Designing a minibinder against a DUF3888 domain protein

The surface covered by this binder is made mostly of loops, with a little help from helices, and it mixes aromatic rings, a proline and charged side chains. It belongs to a DUF3888 domain-containing protein from Alkalihalophilus. The binder has 65 residues and three helices. All structures and binding effects here are computed estimates that only experiments could confirm.

Target sequence: MKRLGMVYICFLLLFLPIQNHVYSKELNLNVDSLELQVQDIMMLQLTDPVSDAVKKYYAKSLKEVPVVYPYEMSVLHIERMDGFRSFRFKVVLDVVPVIGPHIRVGRDRVTLLVTAGETKVISFEHIETFELPPKWAQFKKEE

Starting binder: QDPDVIPFWEWLKDTAAYQEYMEDFDRKLQAANPNEELIEKLQERLDEFVDEQLEKYEEYLREQQ

A model of the two together, with the target as the first chain:
Amino acid sequence: MKRLGMVYICFLLLFLPIQNHVYSKELNLNVDSLELQVQDIMMLQLTDPVSDAVKKYYAKSLKEVPVVYPYEMSVLHIERMDGFRSFRFKVVLDVVPVIGPHIRVGRDRVTLLVTAGETKVISFEHIETFELPPKWAQFKKEE
Amino acid sequence: QDPDVIPFWEWLKDTAAYQEYMEDFDRKLQAANPNEELIEKLQERLDEFVDEQLEKYEEYLREQQ
Repeated sequence: MKRLGMVYICFLLLFLPIQNHVYSKELNLNVDSLELQVQDIMMLQLTDPVSDAVKKYYAKSLKEVPVVYPYEMSVLHIERMDGFRSFRFKVVLDVVPVIGPHIRVGRDRVTLLVTAGETKVISFEHIETFELPPKWAQFKKEE
Repeated sequence: QDPDVIPFWEWLKDTAAYQEYMEDFDRKLQAANPNEELIEKLQERLDEFVDEQLEKYEEYLREQQ
């Protein structure tokens, strides 16, 4: 790349970070905003399909079904799929299921397809396993 | 093993003390999120509560003899 072209590209890159920062807004979970209330309502609706996927994954390693709470899920990404104001969404969640007296068992990435007549899990990715404290080893299936 | 002996978790989860504690714990945990320092303190207190219940369970087992 010619030196003059490289300087021009660096100039453009300096403006891109500022623009991305302005368009990237994170939900403030410490303020009871309308946006937080809408997200919490959405999480309530997504809990059952997520719980089913969690049950299927953890059945191989745990003696009891882990519980998924709406406040133990967070949005990683939402994509509206078919253009402005279409009602077909891909939702990616970070999920931390618990067992027994609220013992965290893992961290999972769950992708859902949300449409007018259907909400279903289309992908489940296990990210991390948390070891059970010794007094709760009873929940673990034998190797 | 005596088949009439209830394991600790099975004994604990059906006690009124545990059910009442967990109703309050869940409400507090929900309100504490996403403050990890508060969440950690709530989890520590839950662990202490469970340890207290374990002592009661062990006493219950001794009384079954």

Each round makes one or two mutations in the parent sequence, the best binder so far, and is compared with it. Mutations are always in the binder.

Round 1. With p.Phe25Ser and p.Asp47Lys, the design ranks far lower and has no reliable docked structure. In the parent, Phe25 of helix 2 rests against target His102, and Asp47 of helix 3 forms a salt bridge with target Lys135. Serine removes the ring, while lysine puts a positive charge where a negative one faced Lys135. Either could be harmful, and neither is kept.

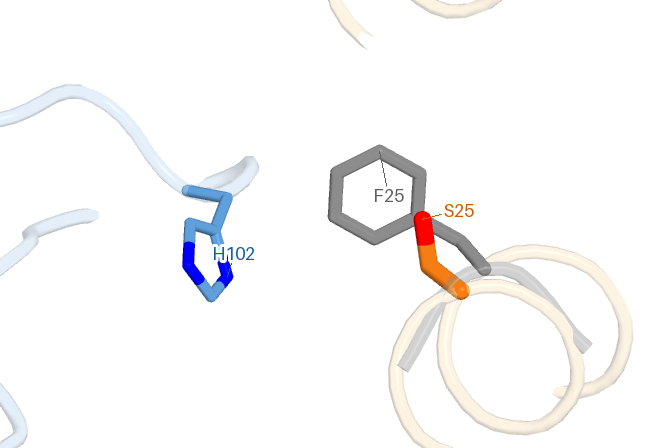
The p.Phe25Ser variant is overlaid on the parent's pose beside target His102, with the old side chain gray, the new one orange and target residues blue. Only one of the repeated predictions is pictured each time, with dashes for its possible hydrogen bonds; the text counts only contacts that most of the models share.

Round 2. The pair p.Trp9Glu and p.Pro34Arg comes out behind in the prediction. Trp9, in helix 1, lies against target Gly100, Pro101, Trp136 and Phe139 and hydrogen-bonds to target Glu64, while the binder's loop residue Pro34 touches target Leu29. Glutamate seems a poor fit for a largely nonpolar patch next to an acid, and replacing proline may loosen the loop. The variant's placement is too uncertain to test either idea, and the parent stays.

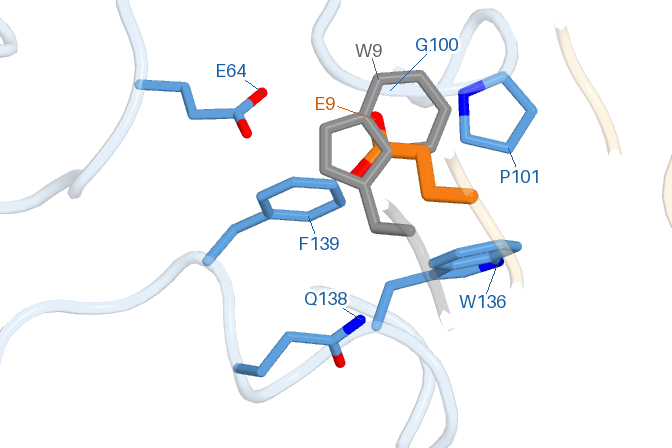
The mutation p.Trp9Glu is shown with target Glu64, Gly100, Pro101, Trp136, Gln138 and Phe139.

Round 3. On its own, p.Phe8Trp leaves the ranking about level. Both rings at this helix 1 position lean on target Trp136, so the larger one apparently adds little. A salt bridge appears elsewhere, between binder Glu36 and target Arg104, without a net benefit. Phe8 is retained.

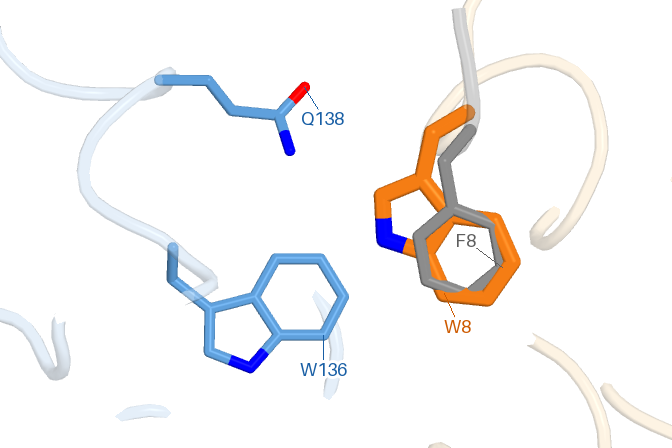
Here p.Phe8Trp appears with target Trp136 and Gln138.

Round 4. After p.Asp26Arg, the design is predicted to bind worse. Asp26, in helix 2, only grazes target Tyr69, Tyr71 and His102. Arginine might be too long for this space, but the model cannot place the variant with confidence, so the cause remains open. The mutation is dropped.

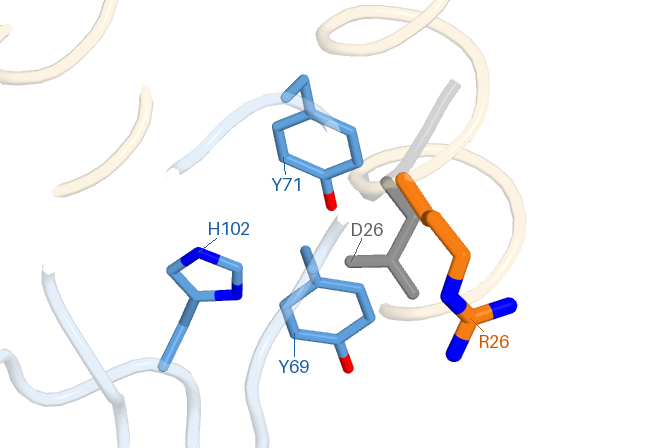
The p.Asp26Arg variant is overlaid on the parent's pose near target Tyr69, Tyr71 and His102.

Round 5. With p.Asp26His, the modelled interface improves. Where aspartate hardly reached the target, histidine hydrogen-bonds to target Tyr69 and Tyr71 and also packs against Tyr69. A compact, polar ring probably suits these tyrosines because it offers both a flat face and hydrogen-bonding atoms, without arginine's length. The gain comes despite losing the salt bridge from binder Asp47 to target Lys135. His26 joins the parent sequence.

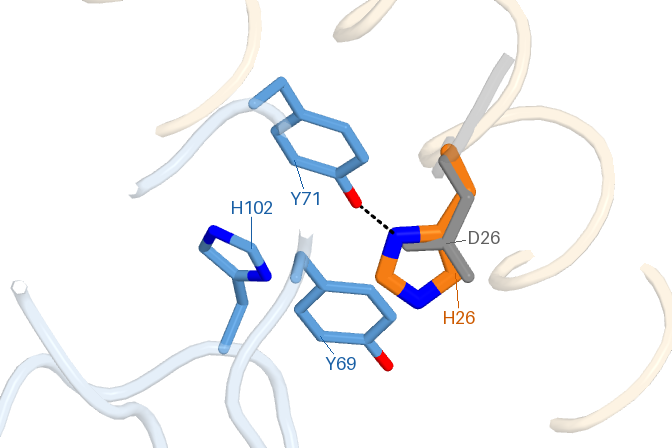
This view shows p.Asp26His with target Tyr69, Tyr71 and His102.

Round 6. Combining p.Phe25Tyr with p.Gln43His gives a design that ranks lower. Tyr25 meets target His102 as phenylalanine did. In helix 3, Gln43 only brushed His102, and its replacement makes similarly faint contact with His102 and target Arg104. Binder His26 gains packing against His102, but binder Asn33 loses a hydrogen bond to the backbone of target Tyr71. That loss may matter, though it cannot be assigned to either mutation. Both are discarded.

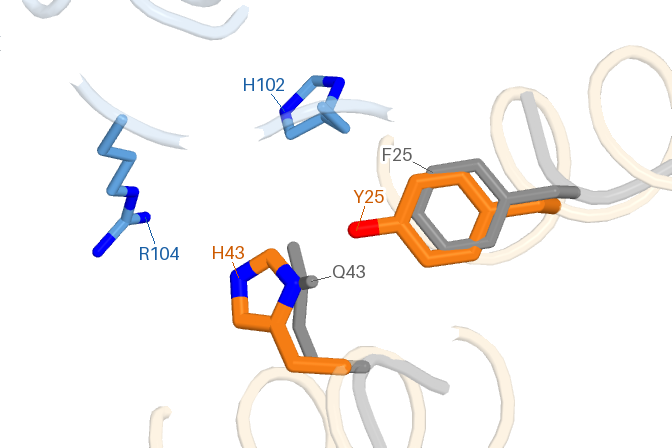
The mutations p.Gln43His and p.Phe25Tyr are drawn with target His102 and Arg104.

Round 7. Together, p.Phe8Trp and p.Tyr18Lys come out far behind in the prediction, and no dependable pose emerges. In the parent, Phe8 contacts target Trp136, and Tyr18 of helix 2 covers target Pro101. Since Trp8 was tolerated in round 3, suspicion falls on trading a ring, a good partner for proline, for a flexible charged chain. Lys18 is not tested alone, however, and the parent has changed since then. Neither is adopted.

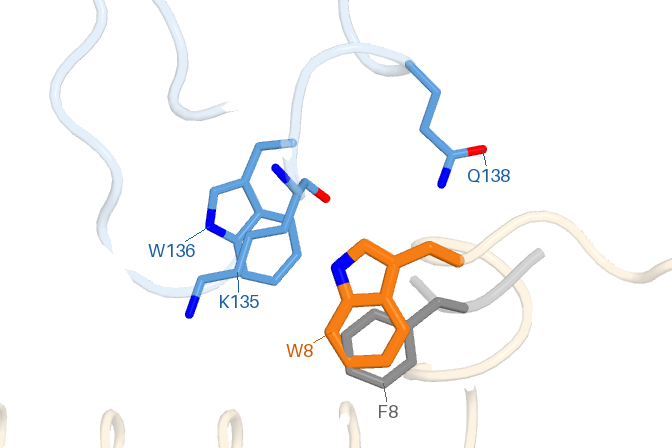
The mutation p.Phe8Trp is shown near target Lys135, Trp136 and Gln138.

Round 8. The design carrying p.Trp9Phe and p.Leu29Glu is predicted to bind better. Phe9 keeps the packing against target Gly100, Pro101 and Phe139 but gives up Trp136 and the hydrogen bond to Glu64. Binder Val5 now packs against target Trp136 and Gln138, and its backbone hydrogen-bonds to Gln138. The smaller ring may let the start of helix 1 settle closer. In helix 2, Glu29 keeps leucine's contact with target Tyr71, loses that with His102, and sits near the like charge of target Glu72. This round cannot divide the credit, and both mutations are carried forward.

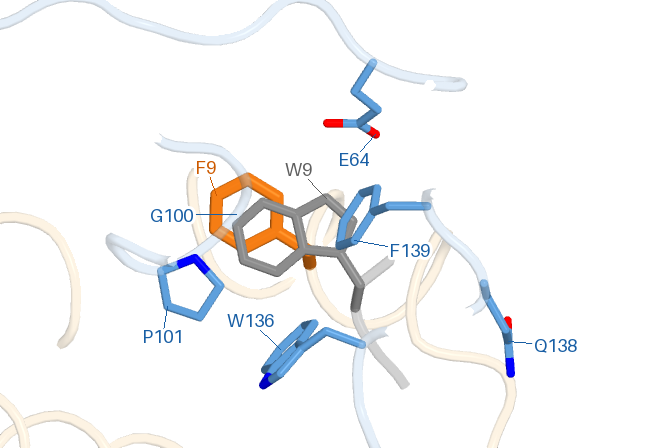
Here p.Trp9Phe appears with target Glu64, Gly100, Pro101, Trp136, Gln138 and Phe139.

Round 9. When p.Phe25Tyr is made alone, the modelled interface deteriorates. The ring still lies against target His102, and binder Glu29 even gains hydrogen bonds to target Tyr71 and His102 and a salt bridge with Arg104. However, binder Gln43 loses a hydrogen bond to His102. The added hydroxyl may disturb the arrangement around this histidine, a reminder that extra polar contacts need not improve a design. Phe25 stays.

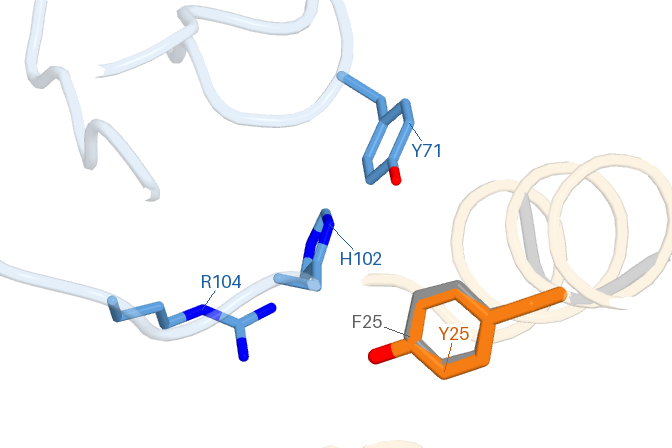
The mutation p.Phe25Tyr is shown with target Tyr71, His102 and Arg104, with the old binder overlaid on the new pose.

Round 10. The reversion p.Phe9Trp ranks lower. Tryptophan regains target Trp136 while keeping Gly100, Pro101 and Phe139, but binder Val5 loses its packing against Trp136 and Gln138, along with its backbone hydrogen bond. This single change shows that phenylalanine is preferred in this parent, and it supports the inference that the bulkier ring crowds out its neighbor's contacts. The parent keeps Phe9.

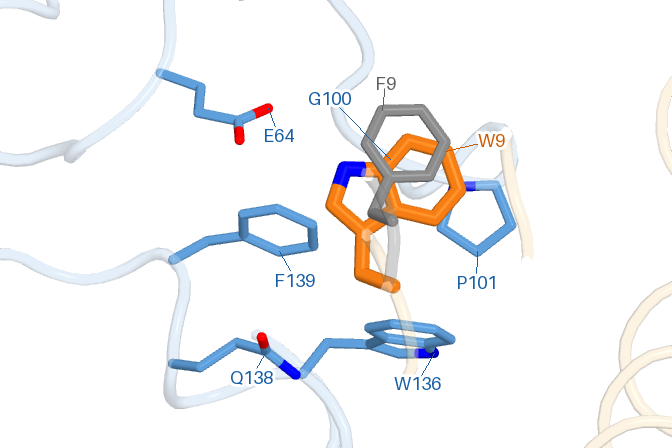
This view shows p.Phe9Trp with target Glu64, Gly100, Pro101, Trp136, Gln138 and Phe139.

Round 11. With p.Ile39Ser, the design comes out ahead in the prediction. Ile39, in helix 3, had no consistent contact with the target, whereas serine hydrogen-bonds to target Arg104. Binder Glu29 also gains a salt bridge with that arginine. A small hydroxyl-bearing side chain plausibly gives the charged group both room and a partner, which isoleucine could not. Ser39 is carried forward.

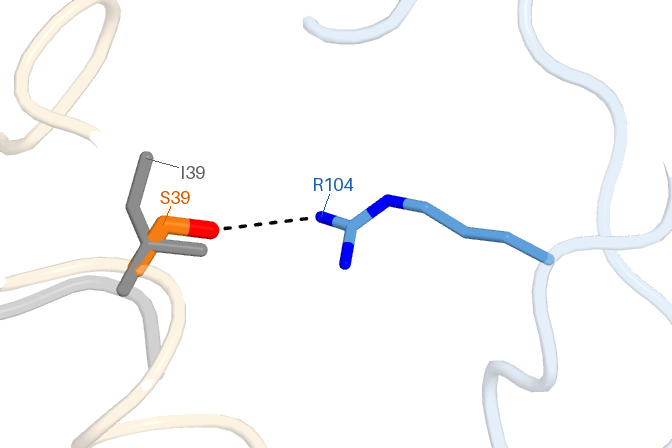
The mutation p.Ile39Ser is drawn beside target Arg104.

Round 12. The pair p.Glu29Gln and p.Glu58Arg ranks higher. Gln29 still packs against target Tyr71. Being neutral, it gives up the salt bridge with Arg104 but also escapes the like charge of target Glu72, which may be a worthwhile exchange. Position 58, in helix 3, has no lasting target contact with either side chain, although an effect on overall charge or helix stability is possible. Their contributions cannot be separated, and both enter the parent sequence.

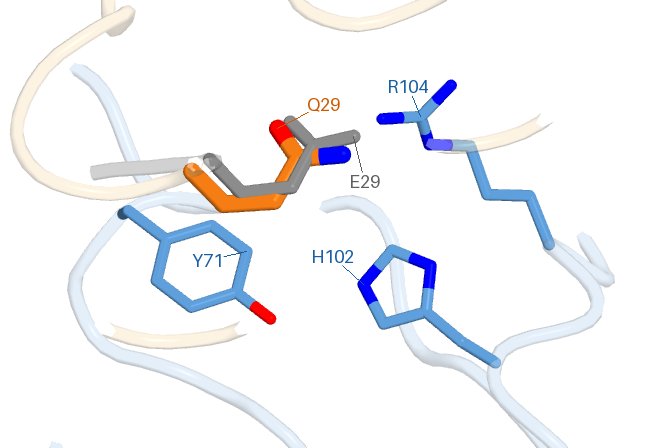
Here p.Glu29Gln appears with target Tyr71, His102 and Arg104.

Round 13. Adding p.Asp4His and p.Gln30Tyr yields a design predicted to bind worse. In the binder's opening loop, Asp4 scarcely reached target Gln138, while His4 packs against it and forms a hydrogen bond. In helix 2, Tyr30 extends glutamine's contact with target Tyr71 to include Pro70. Binder Glu40 also gains a salt bridge with target Arg104. These added contacts do not explain the decline, and neither mutation is kept.

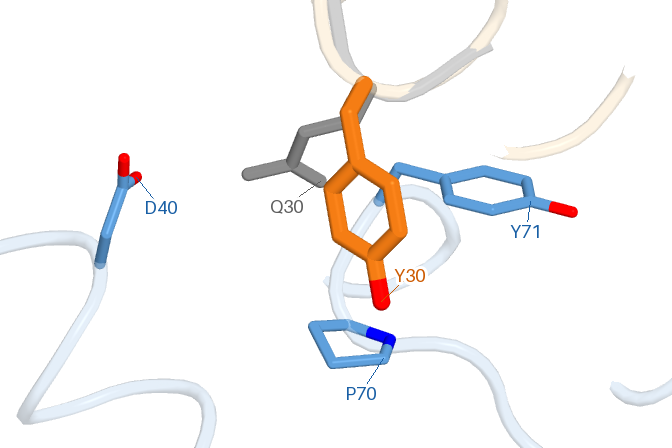
The mutation p.Gln30Tyr is shown with target Asp40, Pro70 and Tyr71.

Round 14. With p.Phe25Leu, the modelled interface deteriorates sharply. Leucine fails to hold phenylalanine's contact with target His102, and the binder shifts on the target. Binder Gln29 leaves target Tyr71 and Ser39 loses its hydrogen bond to Arg104, although binder Glu37 picks up a salt bridge with that arginine. Hydrophobicity alone seems insufficient here, and the flat ring probably helps position the whole binder. Phe25 remains.

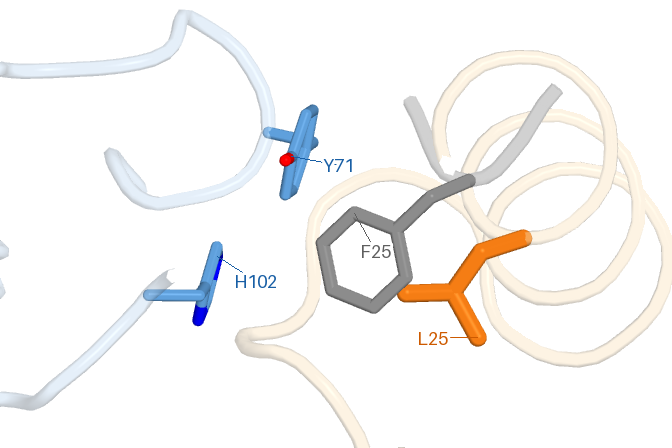
This view shows p.Phe25Leu with target Tyr71 and His102.

Round 15. The mutation p.Glu10Asp makes no clear difference to the ranking. Either acid at this helix 1 position lies close to target Glu64, so shortening the side chain leaves the like charges together. The parent is unchanged.

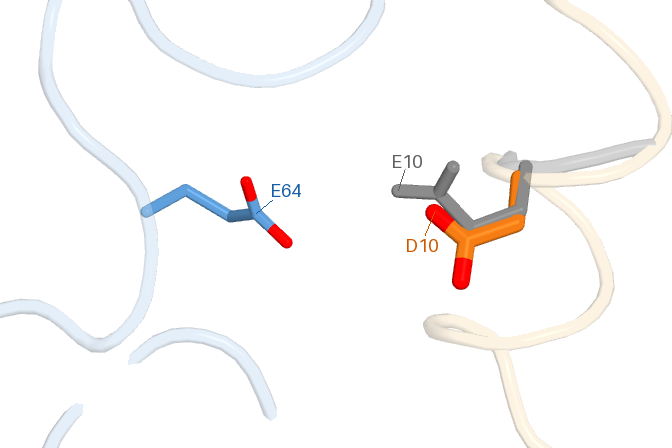
The mutation p.Glu10Asp is drawn beside target Glu64.

Round 16. Restoring two starting residues, through p.Phe9Trp and p.Gln29Leu, puts the design far behind in the prediction. Trp9 touches the same target Gly100, Pro101 and Phe139 as phenylalanine, and Leu29 adds His102 to glutamine's contact with Tyr71. Meanwhile, binder Ser39 loses its hydrogen bond to target Arg104. Tryptophan was already unfavorable in round 10, and leucine may make the surroundings of Arg104 less hospitable, but their shares are unknown. Both are rejected.

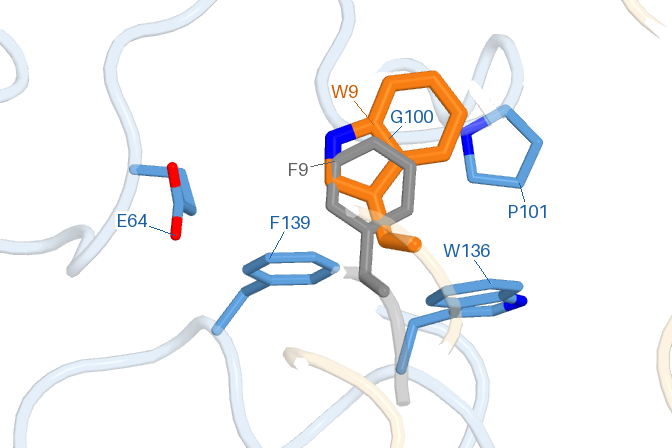
Here p.Phe9Trp appears with target Glu64, Gly100, Pro101, Trp136 and Phe139.

Round 17. The variant with p.Leu46Ile ranks lower. In the parent, Leu46 of helix 3 only skims target Pro101 and His102, whereas isoleucine packs against Pro101. The contacts do not account for the result, though isoleucine's branch near the backbone may suit the helix less well. Leu46 stays.

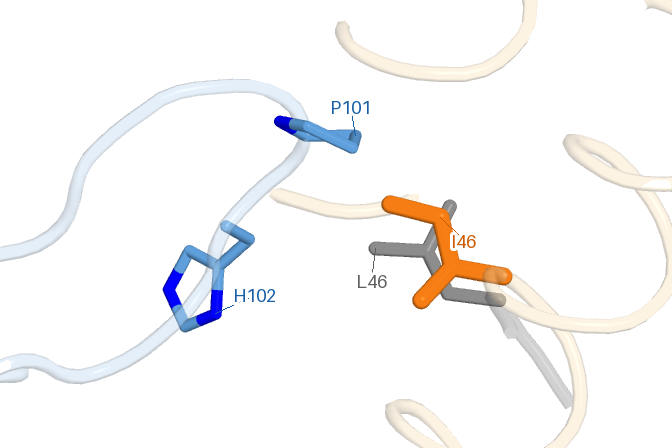
The mutation p.Leu46Ile is shown with target Pro101 and His102.

The best design overall comes from round 12. Relative to the start, it carries p.Trp9Phe, p.Asp26His, p.Leu29Gln, p.Ile39Ser and p.Glu58Arg. It ranks far higher than the starting binder, and its interface is predicted with confidence.

Final binder: QDPDVIPFFEWLKDTAAYQEYMEDFHRKQQAANPNEELSEKLQERLDEFVDEQLEKYREYLREQQ

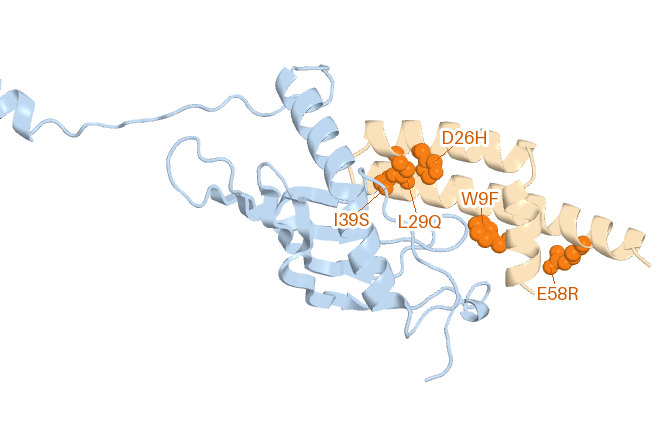
The whole final complex has the target in pale blue and the binder in pale orange, with side chains that differ from the start as orange spheres.

The predictions favor a binder that covers the target's Gly100 to His102 stretch with rings. Binder Phe25 against His102 has the clearest support, since both tyrosine and leucine fare worse. Phe9 over Gly100, Pro101 and Phe139 is preferred to tryptophan, apparently leaving room for binder Val5 at target Trp136 and Gln138. Binder Ile6, Phe8, Tyr18 and Val50 complete this largely nonpolar surface, and position 8 also tolerates tryptophan.

Around it, the predictions favor compact polar side chains: His26 for target Tyr69 and Tyr71, and Ser39 for target Arg104. The best design also has Gln29 and Gln30 against target Tyr71, Gln43 hydrogen-bonded to target His102, and Asp51 paired with target Lys135, although none of these is tested alone. The models argue against arginine at binder position 26, isoleucine at 46 and, less certainly, charges in place of the rings at 9 and 18. Extra bulk or extra contacts do not by themselves make a design that is predicted to bind better.